# Substitutions in a nanobody against a RelE/StbE family toxin

The target is a RelE/StbE family addiction module toxin from Clostridia.

Target sequence: MPNIIYTKKAKKSIQSLDIGVKDRVKDGIEKIPFGDIKKLQGYSNLYRLRIGDYRVIYQIEHDTIVIDAVLPRGEAYKGL

Starting nanobody, numbered sequentially along the chain: QVQLVESGGGMVQPGGSLRLSCAASGFTFSKYFMSWVRRAPGKGPEWVSTIWLSPSNTNYADSVKGRFTISRDNAKNTLYLQMNSLKPEDTALYYCAAFSSRTGDFHWGQGTQVTVSS

Here is the predicted structure of the unmutated complex.
Amino acid sequence: MPNIIYTKKAKKSIQSLDIGVKDRVKDGIEKIPFGDIKKLQGYSNLYRLRIGDYRVIYQIEHDTIVIDAVLPRGEAYKGL
Amino acid sequence: QVQLVESGGGMVQPGGSLRLSCAASGFTFSKYFMSWVRRAPGKGPEWVSTIWLSPSNTNYADSVKGRFTISRDNAKNTLYLQMNSLKPEDTALYYCAAFSSRTGDFHWGQGTQVTVSS
């Protein structure tokens, strides 16, 4: 299993989700890099995974995935 | 210039085994995450397994855990899938896929057919 690290912001967002949405988000993260994924322009290794009405913003370094944010559809990503 | 060529598919009875291979060229194989994805008749693509940059970092779909083993040989630029205890529901076109974490590029092979029937 690759190492998956959640930022404080991402953990808070995930914890606030309904249980069914939370499970779908976690399942989608496990399937990275498979899924509805796009590289975010202007960043060297930042990606968006779409899961229903939510987007997971993440980075990959070697075998480590850093989950930066989980955002609802339409919300702008404010980088770190 | 990137090529992924799958092989090893065929027809097999339930309970049988097959070993799929995917020969890669045109990119630095050891820097890509490698996956198997399958497409059953009339269905969308289903992720099967991923092997990460470290060959010990593997994960599997629940439907294949304990029956399928993904592996890679970076010296030979080859990805493998050992499929044991095959079931009719494993019948599908199996694709090799390569993902670059640096660029986000996905590369796909043409697929190899696996048919499991009594």

All structures and outcomes here come from computer prediction, not from an experiment.

## Candidate 1: Asn57 to Arg, Phe99 to Ser, Arg102 to Trp

The nanobody takes arginine in place of Asn57, serine in place of Phe99 and tryptophan in place of Arg102. In CDR2, Asn57 touches target Met1 and hydrogen-bonds to target Asp63. In CDR3, Phe99 rests against target Pro33, Tyr47 and Ile60, while Arg102 only grazes the toxin.

This candidate is predicted to bind more weakly than the start, which remains the parent sequence. No reliable complex emerges. Losing the Phe99 ring from a hydrophobic patch is a plausible cause, but the substitutions cannot be separated.

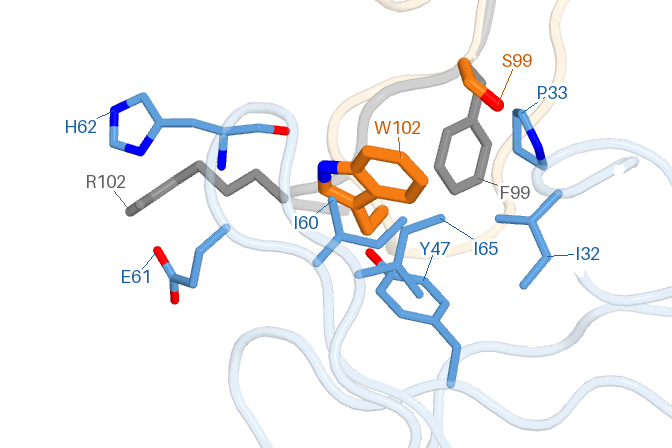
Tryptophan in place of Arg102 and serine in place of Phe99, overlaid on the parent's pose, with old side chains gray, new ones orange and target residues, including Pro33, Tyr47 and Ile60, blue. Each close-up shows one of several predicted models, with close polar atoms joined by dashes; the text goes by what most predictions agree on, which may be fewer bonds.

## Candidate 2: Trp52 to Val, Ser56 to Leu, Asn57 to Tyr

CDR2 receives valine in place of Trp52, leucine in place of Ser56 and tyrosine in place of Asn57. Trp52 covers target Pro2, Asp63 and Ile65, Ser56 brushes target Met1, and Asn57 contacts target Met1 and Asp63.

Predicted binding is worse, and the nanobody cannot be placed with confidence. The cost may lie in shrinking the large side chain at 52, removing the Asn57 amide, or both.

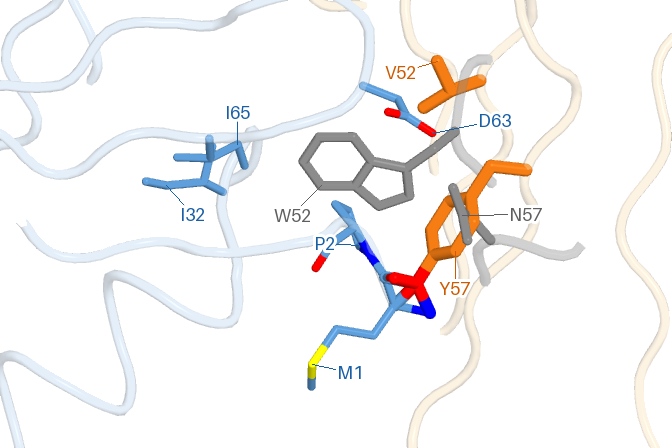
Tyrosine in place of Asn57 and valine in place of Trp52, near target Met1, Pro2, Asp63 and Ile65.

## Candidate 3: Ser54 to Asn

Here asparagine goes in place of Ser54, a CDR2 residue whose backbone hydrogen-bonds to target Asp63.

The candidate is predicted to bind more tightly and becomes the parent sequence. Asn54 makes the same bond, so the contacts do not explain the gain. Asparagine may simply suit the loop's turn.

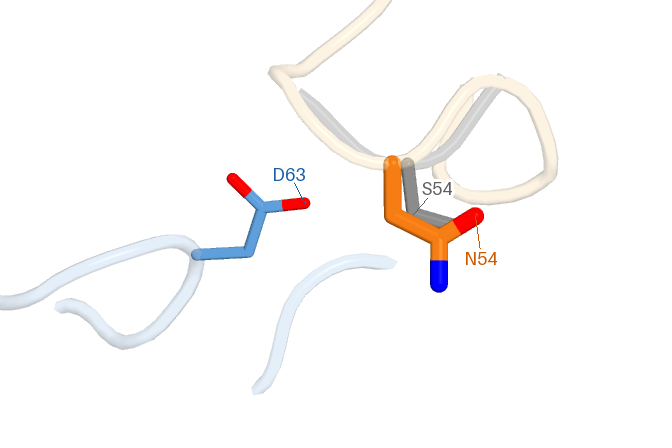
Asparagine in place of Ser54, beside target Asp63.

## Candidate 4: Phe33 to Ile

CDR1 gets isoleucine in place of Phe33, which lies against target Pro33 and Ile60.

This version is predicted to bind better, and the substitution is carried forward. Ile33 still touches target Pro33, while the nanobody's Trp52 takes over the contact with target Ile60. A smaller hydrophobic residue perhaps gives that ring room to settle.

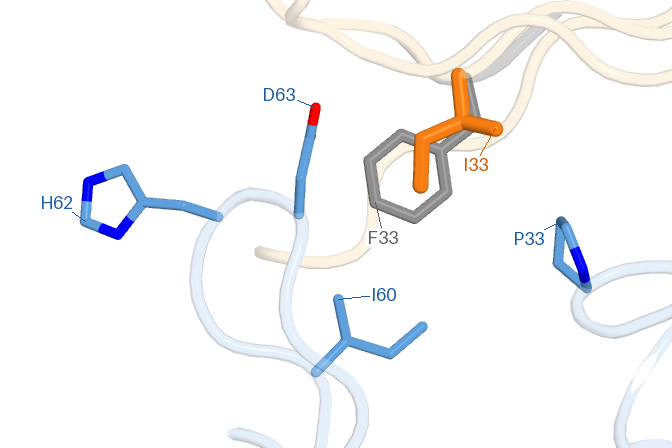
Isoleucine in place of Phe33, with target Pro33, Ile60, His62 and Asp63.

## Candidate 5: Leu53 to Ser, Asn54 to Pro, Thr103 to Ser

This one has serine in place of Leu53, proline in place of Asn54 and serine in place of Thr103. The backbones of Leu53 and Asn54 hydrogen-bond to target Asp63, and Leu53 also leans on it. Thr103, in CDR3, skims target Lys39 and Tyr47.

It is predicted to bind far more weakly and is dropped. Neither Ser53 nor Pro54 keeps a stable contact, whereas Ser103 behaves much like threonine. Proline has no backbone NH to offer a carboxylate, so a broken grip on Asp63 is the likely explanation, though proline is not tested alone.

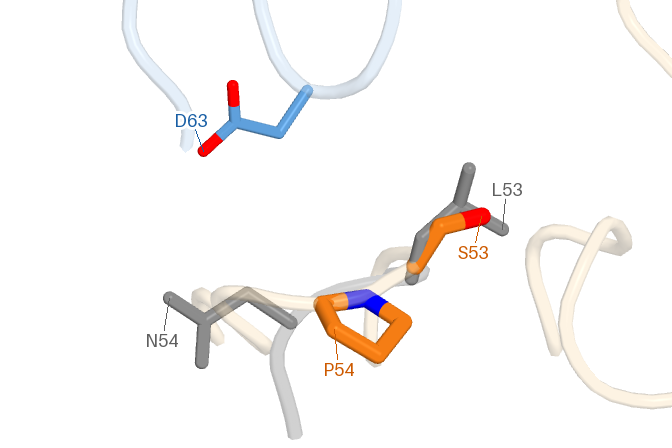
Serine in place of Leu53 and proline in place of Asn54, next to target Asp63.

## Candidate 6: Asn59 to Ser, Arg102 to Thr, Gly104 to Pro

The substitutions are serine in place of Asn59, threonine in place of Arg102 and proline in place of Gly104. Asn59, in CDR2, hydrogen-bonds to the backbone of target Glu30. In CDR3, Arg102 grazes target Lys39 and Tyr47, and the Gly104 backbone bonds to that tyrosine.

The combination is predicted to bind worse, so the parent sequence stands. Ser59 hardly reaches Glu30, and Pro104 meets target Lys39 without bonding to Tyr47. The missing hydrogen bonds probably outweigh a new contact between nanobody Phe106 and target Phe34.

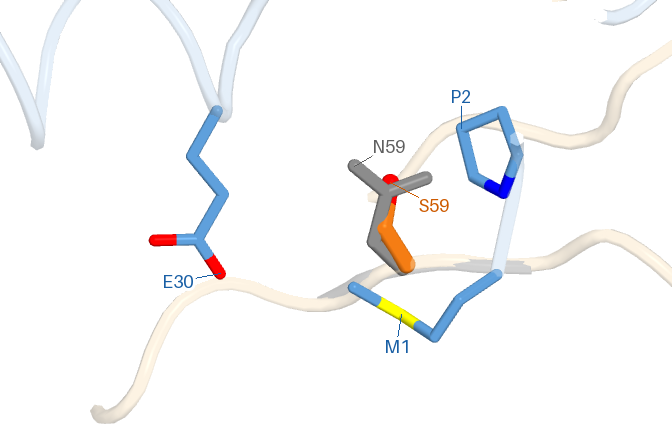
Serine in place of Asn59, with target Met1, Pro2 and Glu30.

## Candidate 7: Trp52 to Tyr

Tyrosine goes in place of Trp52, which in this parent spans target Pro2, Ile32, Ile60, Asp63 and Ile65.

Tighter binding is predicted, and Tyr52 joins the parent sequence. It retains Pro2 and Asp63 and hydrogen-bonds to the backbone of target Ile32. Nanobody Phe99 and Phe106 also reach target Ile37. Tyrosine seems to make up for its smaller surface with a polar bond while still supplying a sizeable ring.

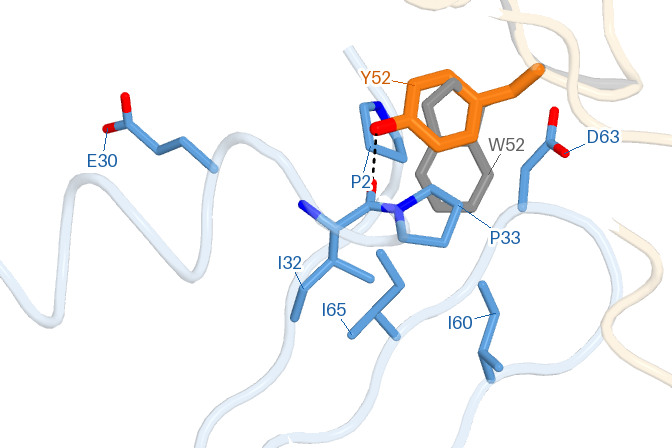
Tyrosine in place of Trp52, among target Pro2, Ile32, Ile60, Asp63 and Ile65.

## Candidate 8: Phe99 to Val

CDR3 takes valine in place of Phe99, whose ring now sits against target Pro33, Ile37 and Tyr47.

The candidate is predicted to bind much worse and yields no trustworthy bound structure. Valine is hydrophobic, but presumably too short to bridge this patch.

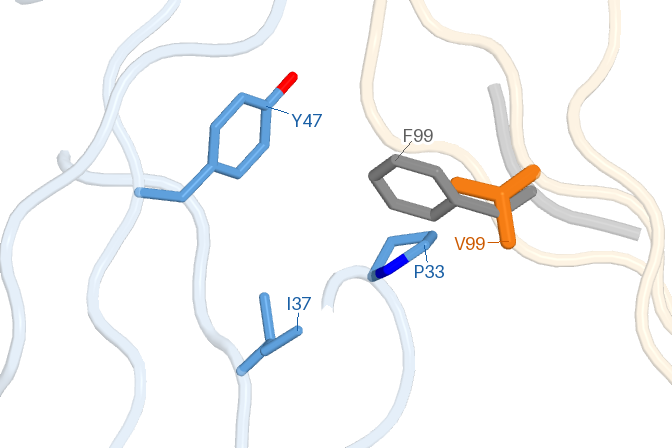
Valine in place of Phe99, with target Pro33, Ile37 and Tyr47.

## Candidate 9: Ser100 to Asp, Arg102 to Val, Phe106 to Arg

CDR3 receives aspartate in place of Ser100, valine in place of Arg102 and arginine in place of Phe106. Ser100 brushes target Tyr47, Arg102 brushes target Lys39, Asn45 and Tyr47, and Phe106 rests on target Pro33 and Ile37.

This candidate is predicted to bind better, and all three substitutions are kept. Asp100 and Val102 remain peripheral, and Arg106 holds only Ile37, so the contacts offer no clear reason. Less positive charge near target Lys39 could help, but no single substitution can be credited.

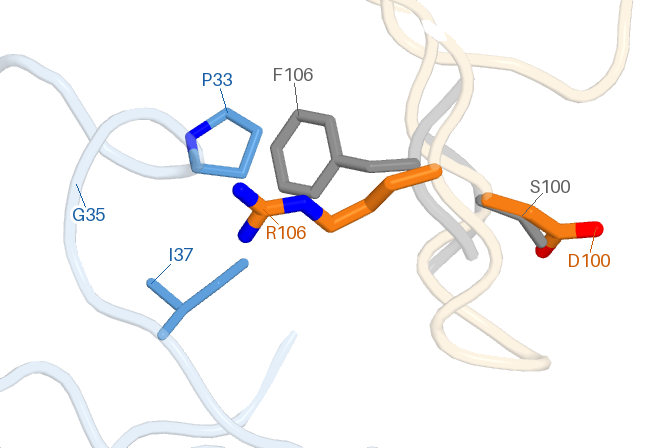
Arginine in place of Phe106 and aspartate in place of Ser100, with target Pro33, Gly35 and Ile37.

## Candidate 10: Tyr52 to Trp, Asn59 to Leu, Arg106 to Val

This candidate carries tryptophan in place of Tyr52, leucine in place of Asn59 and valine in place of Arg106. Tyr52 and Asn59 hydrogen-bond to the target backbone at Ile32 and Glu30, respectively, and Arg106 touches target Ile37.

Binding is predicted to be far weaker, leaving the parent unchanged. Trp52 contacts target Pro2, Ile60, Asp63 and Ile65, Leu59 contacts target Pro2 and Glu30, and Val106 has no lasting partner. Nanobody Asn57 gains a bond to the backbone of target Met1, but the new contacts apparently cannot replace the lost ones.

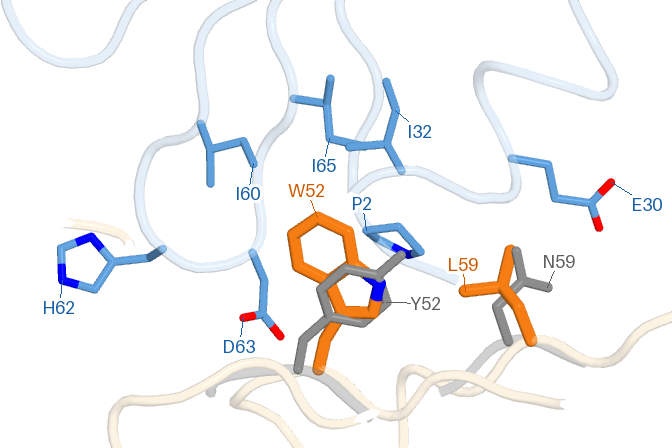
Tryptophan in place of Tyr52 and leucine in place of Asn59, near target Pro2, Glu30, Ile32 and Asp63.

## Candidate 11: Tyr52 to Trp

Now tryptophan in place of Tyr52 is the only substitution. The tyrosine touches target Pro2 and Asp63 and bonds to the backbone of target Ile32.

Predicted binding is about the same, and Tyr52 stays. Tryptophan loses the hydrogen bond but spreads over target Pro2, Ile32, Pro33, Ile60, Asp63 and Ile65. Meanwhile, nanobody Leu53 loses target His62, and nanobody Asp62 approaches the like-charged target Glu30.

These changes seem to cancel, so tyrosine's advantage in candidate 7 may depend on the surrounding sequence. The large loss in candidate 10 therefore probably involves Leu59, Val106 or both.

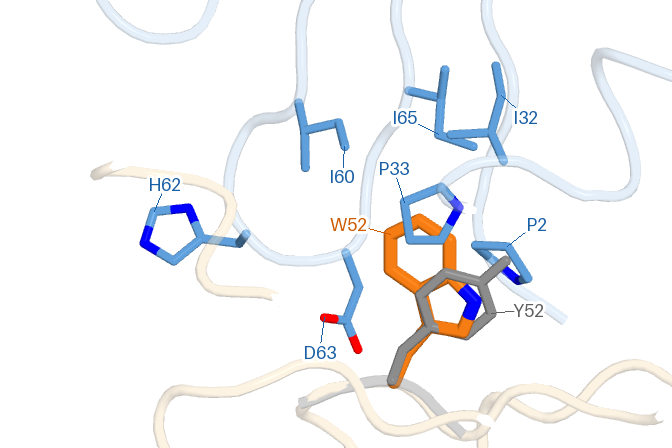
Tryptophan in place of Tyr52, with target Pro2, Ile32, Pro33, Ile60, Asp63 and Ile65.

## Candidate 12: Thr58 to Phe

CDR2 gets phenylalanine in place of Thr58, which forms a backbone-to-backbone hydrogen bond with target Met1.

The candidate is predicted to bind about as well as the parent and is not adopted. Phe58 only grazes Met1, suggesting that this bond at the target's N-terminus contributes little.

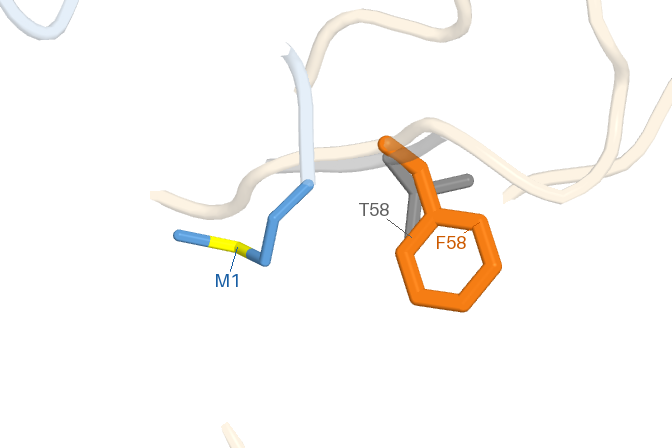
Phenylalanine in place of Thr58, beside target Met1.

## Candidate 13: Phe99 to Leu

Leucine goes in place of Phe99, the ring lying against target Pro33, Ile37 and Tyr47.

This nanobody is predicted to bind much more weakly. Leu99 keeps Pro33 and Ile37 but misses Tyr47. Together with the valine result, this suggests the position needs phenylalanine's reach or aromatic face, beyond hydrophobicity alone.

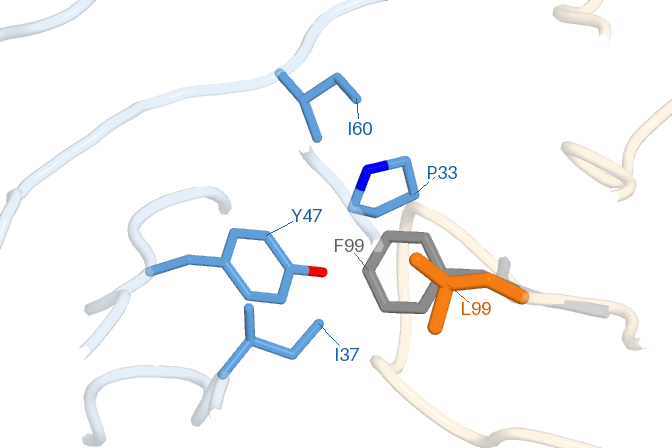
Leucine in place of Phe99, with target Pro33, Ile37, Tyr47 and Ile60.

## Candidate 14: Gly104 to Ile

CDR3 takes isoleucine in place of Gly104, whose backbone hydrogen-bonds to target Tyr47.

Far worse binding is predicted. Ile104 touches target Lys38, Lys39 and Tyr47, but the hydrogen bond disappears. Nanobody Phe99 also loses target Ile37 and Tyr47, and nanobody Ser101 loses target Ile60. Glycine probably permits a loop shape or close approach that a bulky side chain prevents.

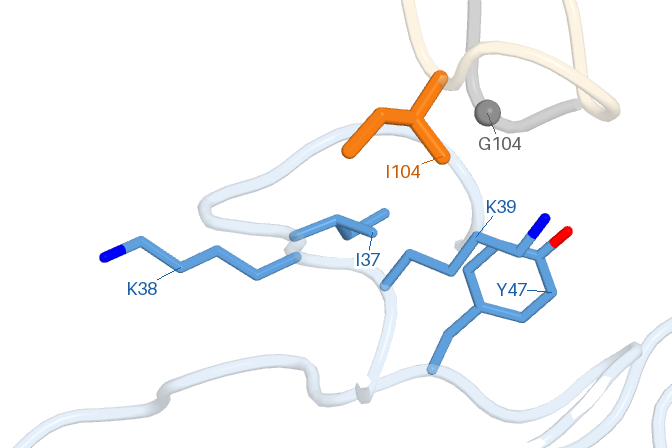
Isoleucine in place of Gly104, with target Ile37, Lys38, Lys39 and Tyr47.

## Candidate 15: Tyr52 to His

Here histidine stands in place of Tyr52, which contacts target Pro2 and Asp63 and bonds to the backbone of target Ile32.

The candidate is predicted to bind far more weakly, and its position on the target is uncertain. Smaller and more polar, histidine likely offers neither the reach of tyrosine's hydroxyl nor the broad surface of tryptophan.

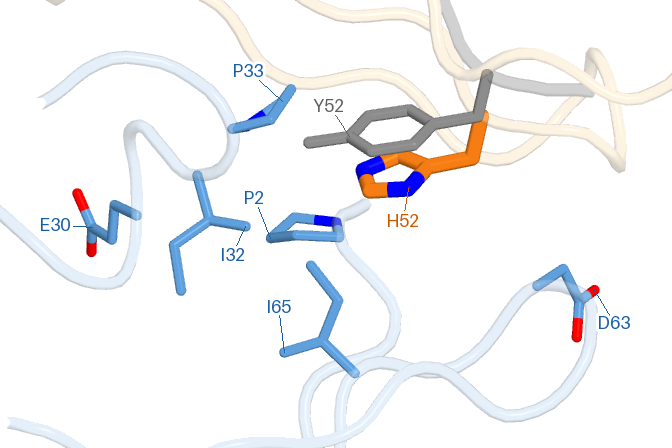
Histidine in place of Tyr52, near target Pro2, Ile32 and Asp63.

## Candidate 16: Ile33 to Val, Ser101 to Thr, Gly104 to Leu

This one combines valine in place of Ile33, threonine in place of Ser101 and leucine in place of Gly104. Ile33 touches target Pro33, Ser101 touches target Ile60, and the backbones of Ser101 and Gly104 bond to target Tyr47.

It is predicted to bind much worse, with no dependable complex to inspect. Bulk at 104 is a reasonable suspect given candidate 14, although the other substitutions may contribute.

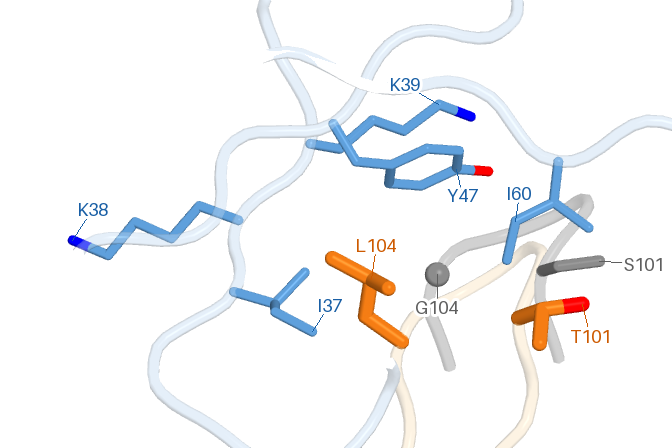
Leucine in place of Gly104 and threonine in place of Ser101, near target Lys39, Tyr47 and Ile60.

## Candidate 17: Leu53 to Tyr

CDR2 receives tyrosine in place of Leu53, which rests on target His62 and bonds through its backbone to target Asp63.

Much weaker binding is predicted, so leucine stays. Tyr53 keeps both interactions and also presses against Asp63, while nanobody Tyr52 loses its contact there. The larger ring may crowd its neighbor, but the contacts hardly explain so large a drop.

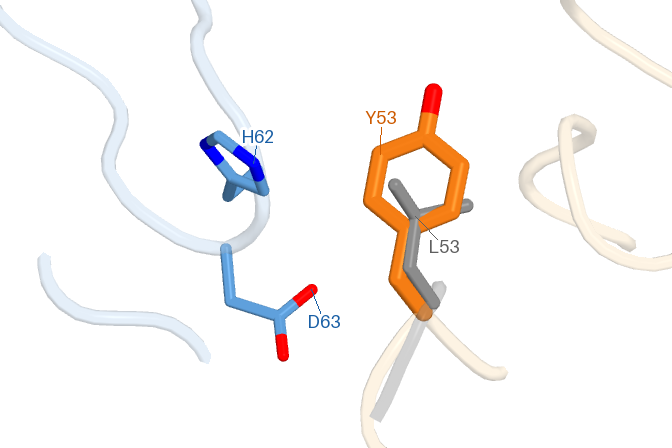
Tyrosine in place of Leu53, with target His62 and Asp63.

## The resulting sequence

The best design overall is candidate 9, which is predicted to bind far more tightly than the start and has a confidently modelled interface. It differs from the start by Ile33, Tyr52, Asn54, Asp100, Val102 and Arg106.

Its sequence: QVQLVESGGGMVQPGGSLRLSCAASGFTFSKYIMSWVRRAPGKGPEWVSTIYLNPSNTNYADSVKGRFTISRDNAKNTLYLQMNSLKPEDTALYYCAAFDSVTGDRHWGQGTQVTVSS

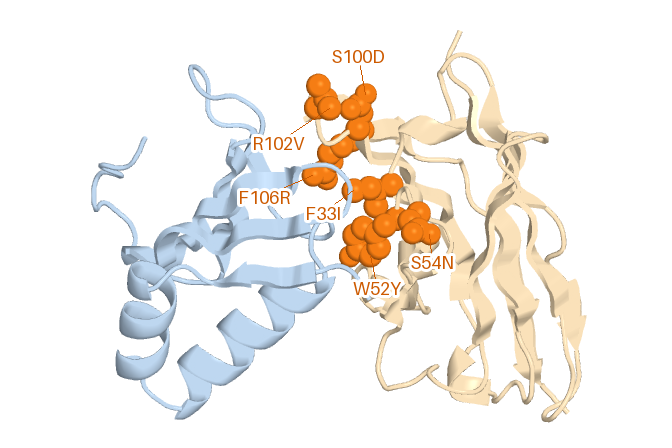
The whole complex, with the target pale blue, the nanobody pale orange and side chains that differ from the start as orange spheres.

## What this target wants from a binder

In CDR3, the predictions favor phenylalanine at 99 against target Pro33, Ile37 and Tyr47, with the backbones of Ser101 and Gly104 bonding to that tyrosine. Asp100, Val102 and Arg106 are supported only as a set. In CDR1, isoleucine at 33 is preferred to phenylalanine. Framework Val37 and Trp47 cover target Phe34, though neither is varied.

In CDR2, they favor a large aromatic at 52, either tyrosine or tryptophan, followed by Leu53 and Asn54 presenting their backbones to target Asp63. The hydrogen-bonding asparagines at 57 and 59 look worth keeping, although that evidence comes from combined substitutions. Position 58 tolerates phenylalanine.

The predictions argue against valine or leucine at 99, histidine at 52, tyrosine at 53 and bulk at 104, and less directly against proline at 54 or 104. Added side-chain contact is a poor trade in these models when it disturbs the loops around target Tyr47 and Asp63.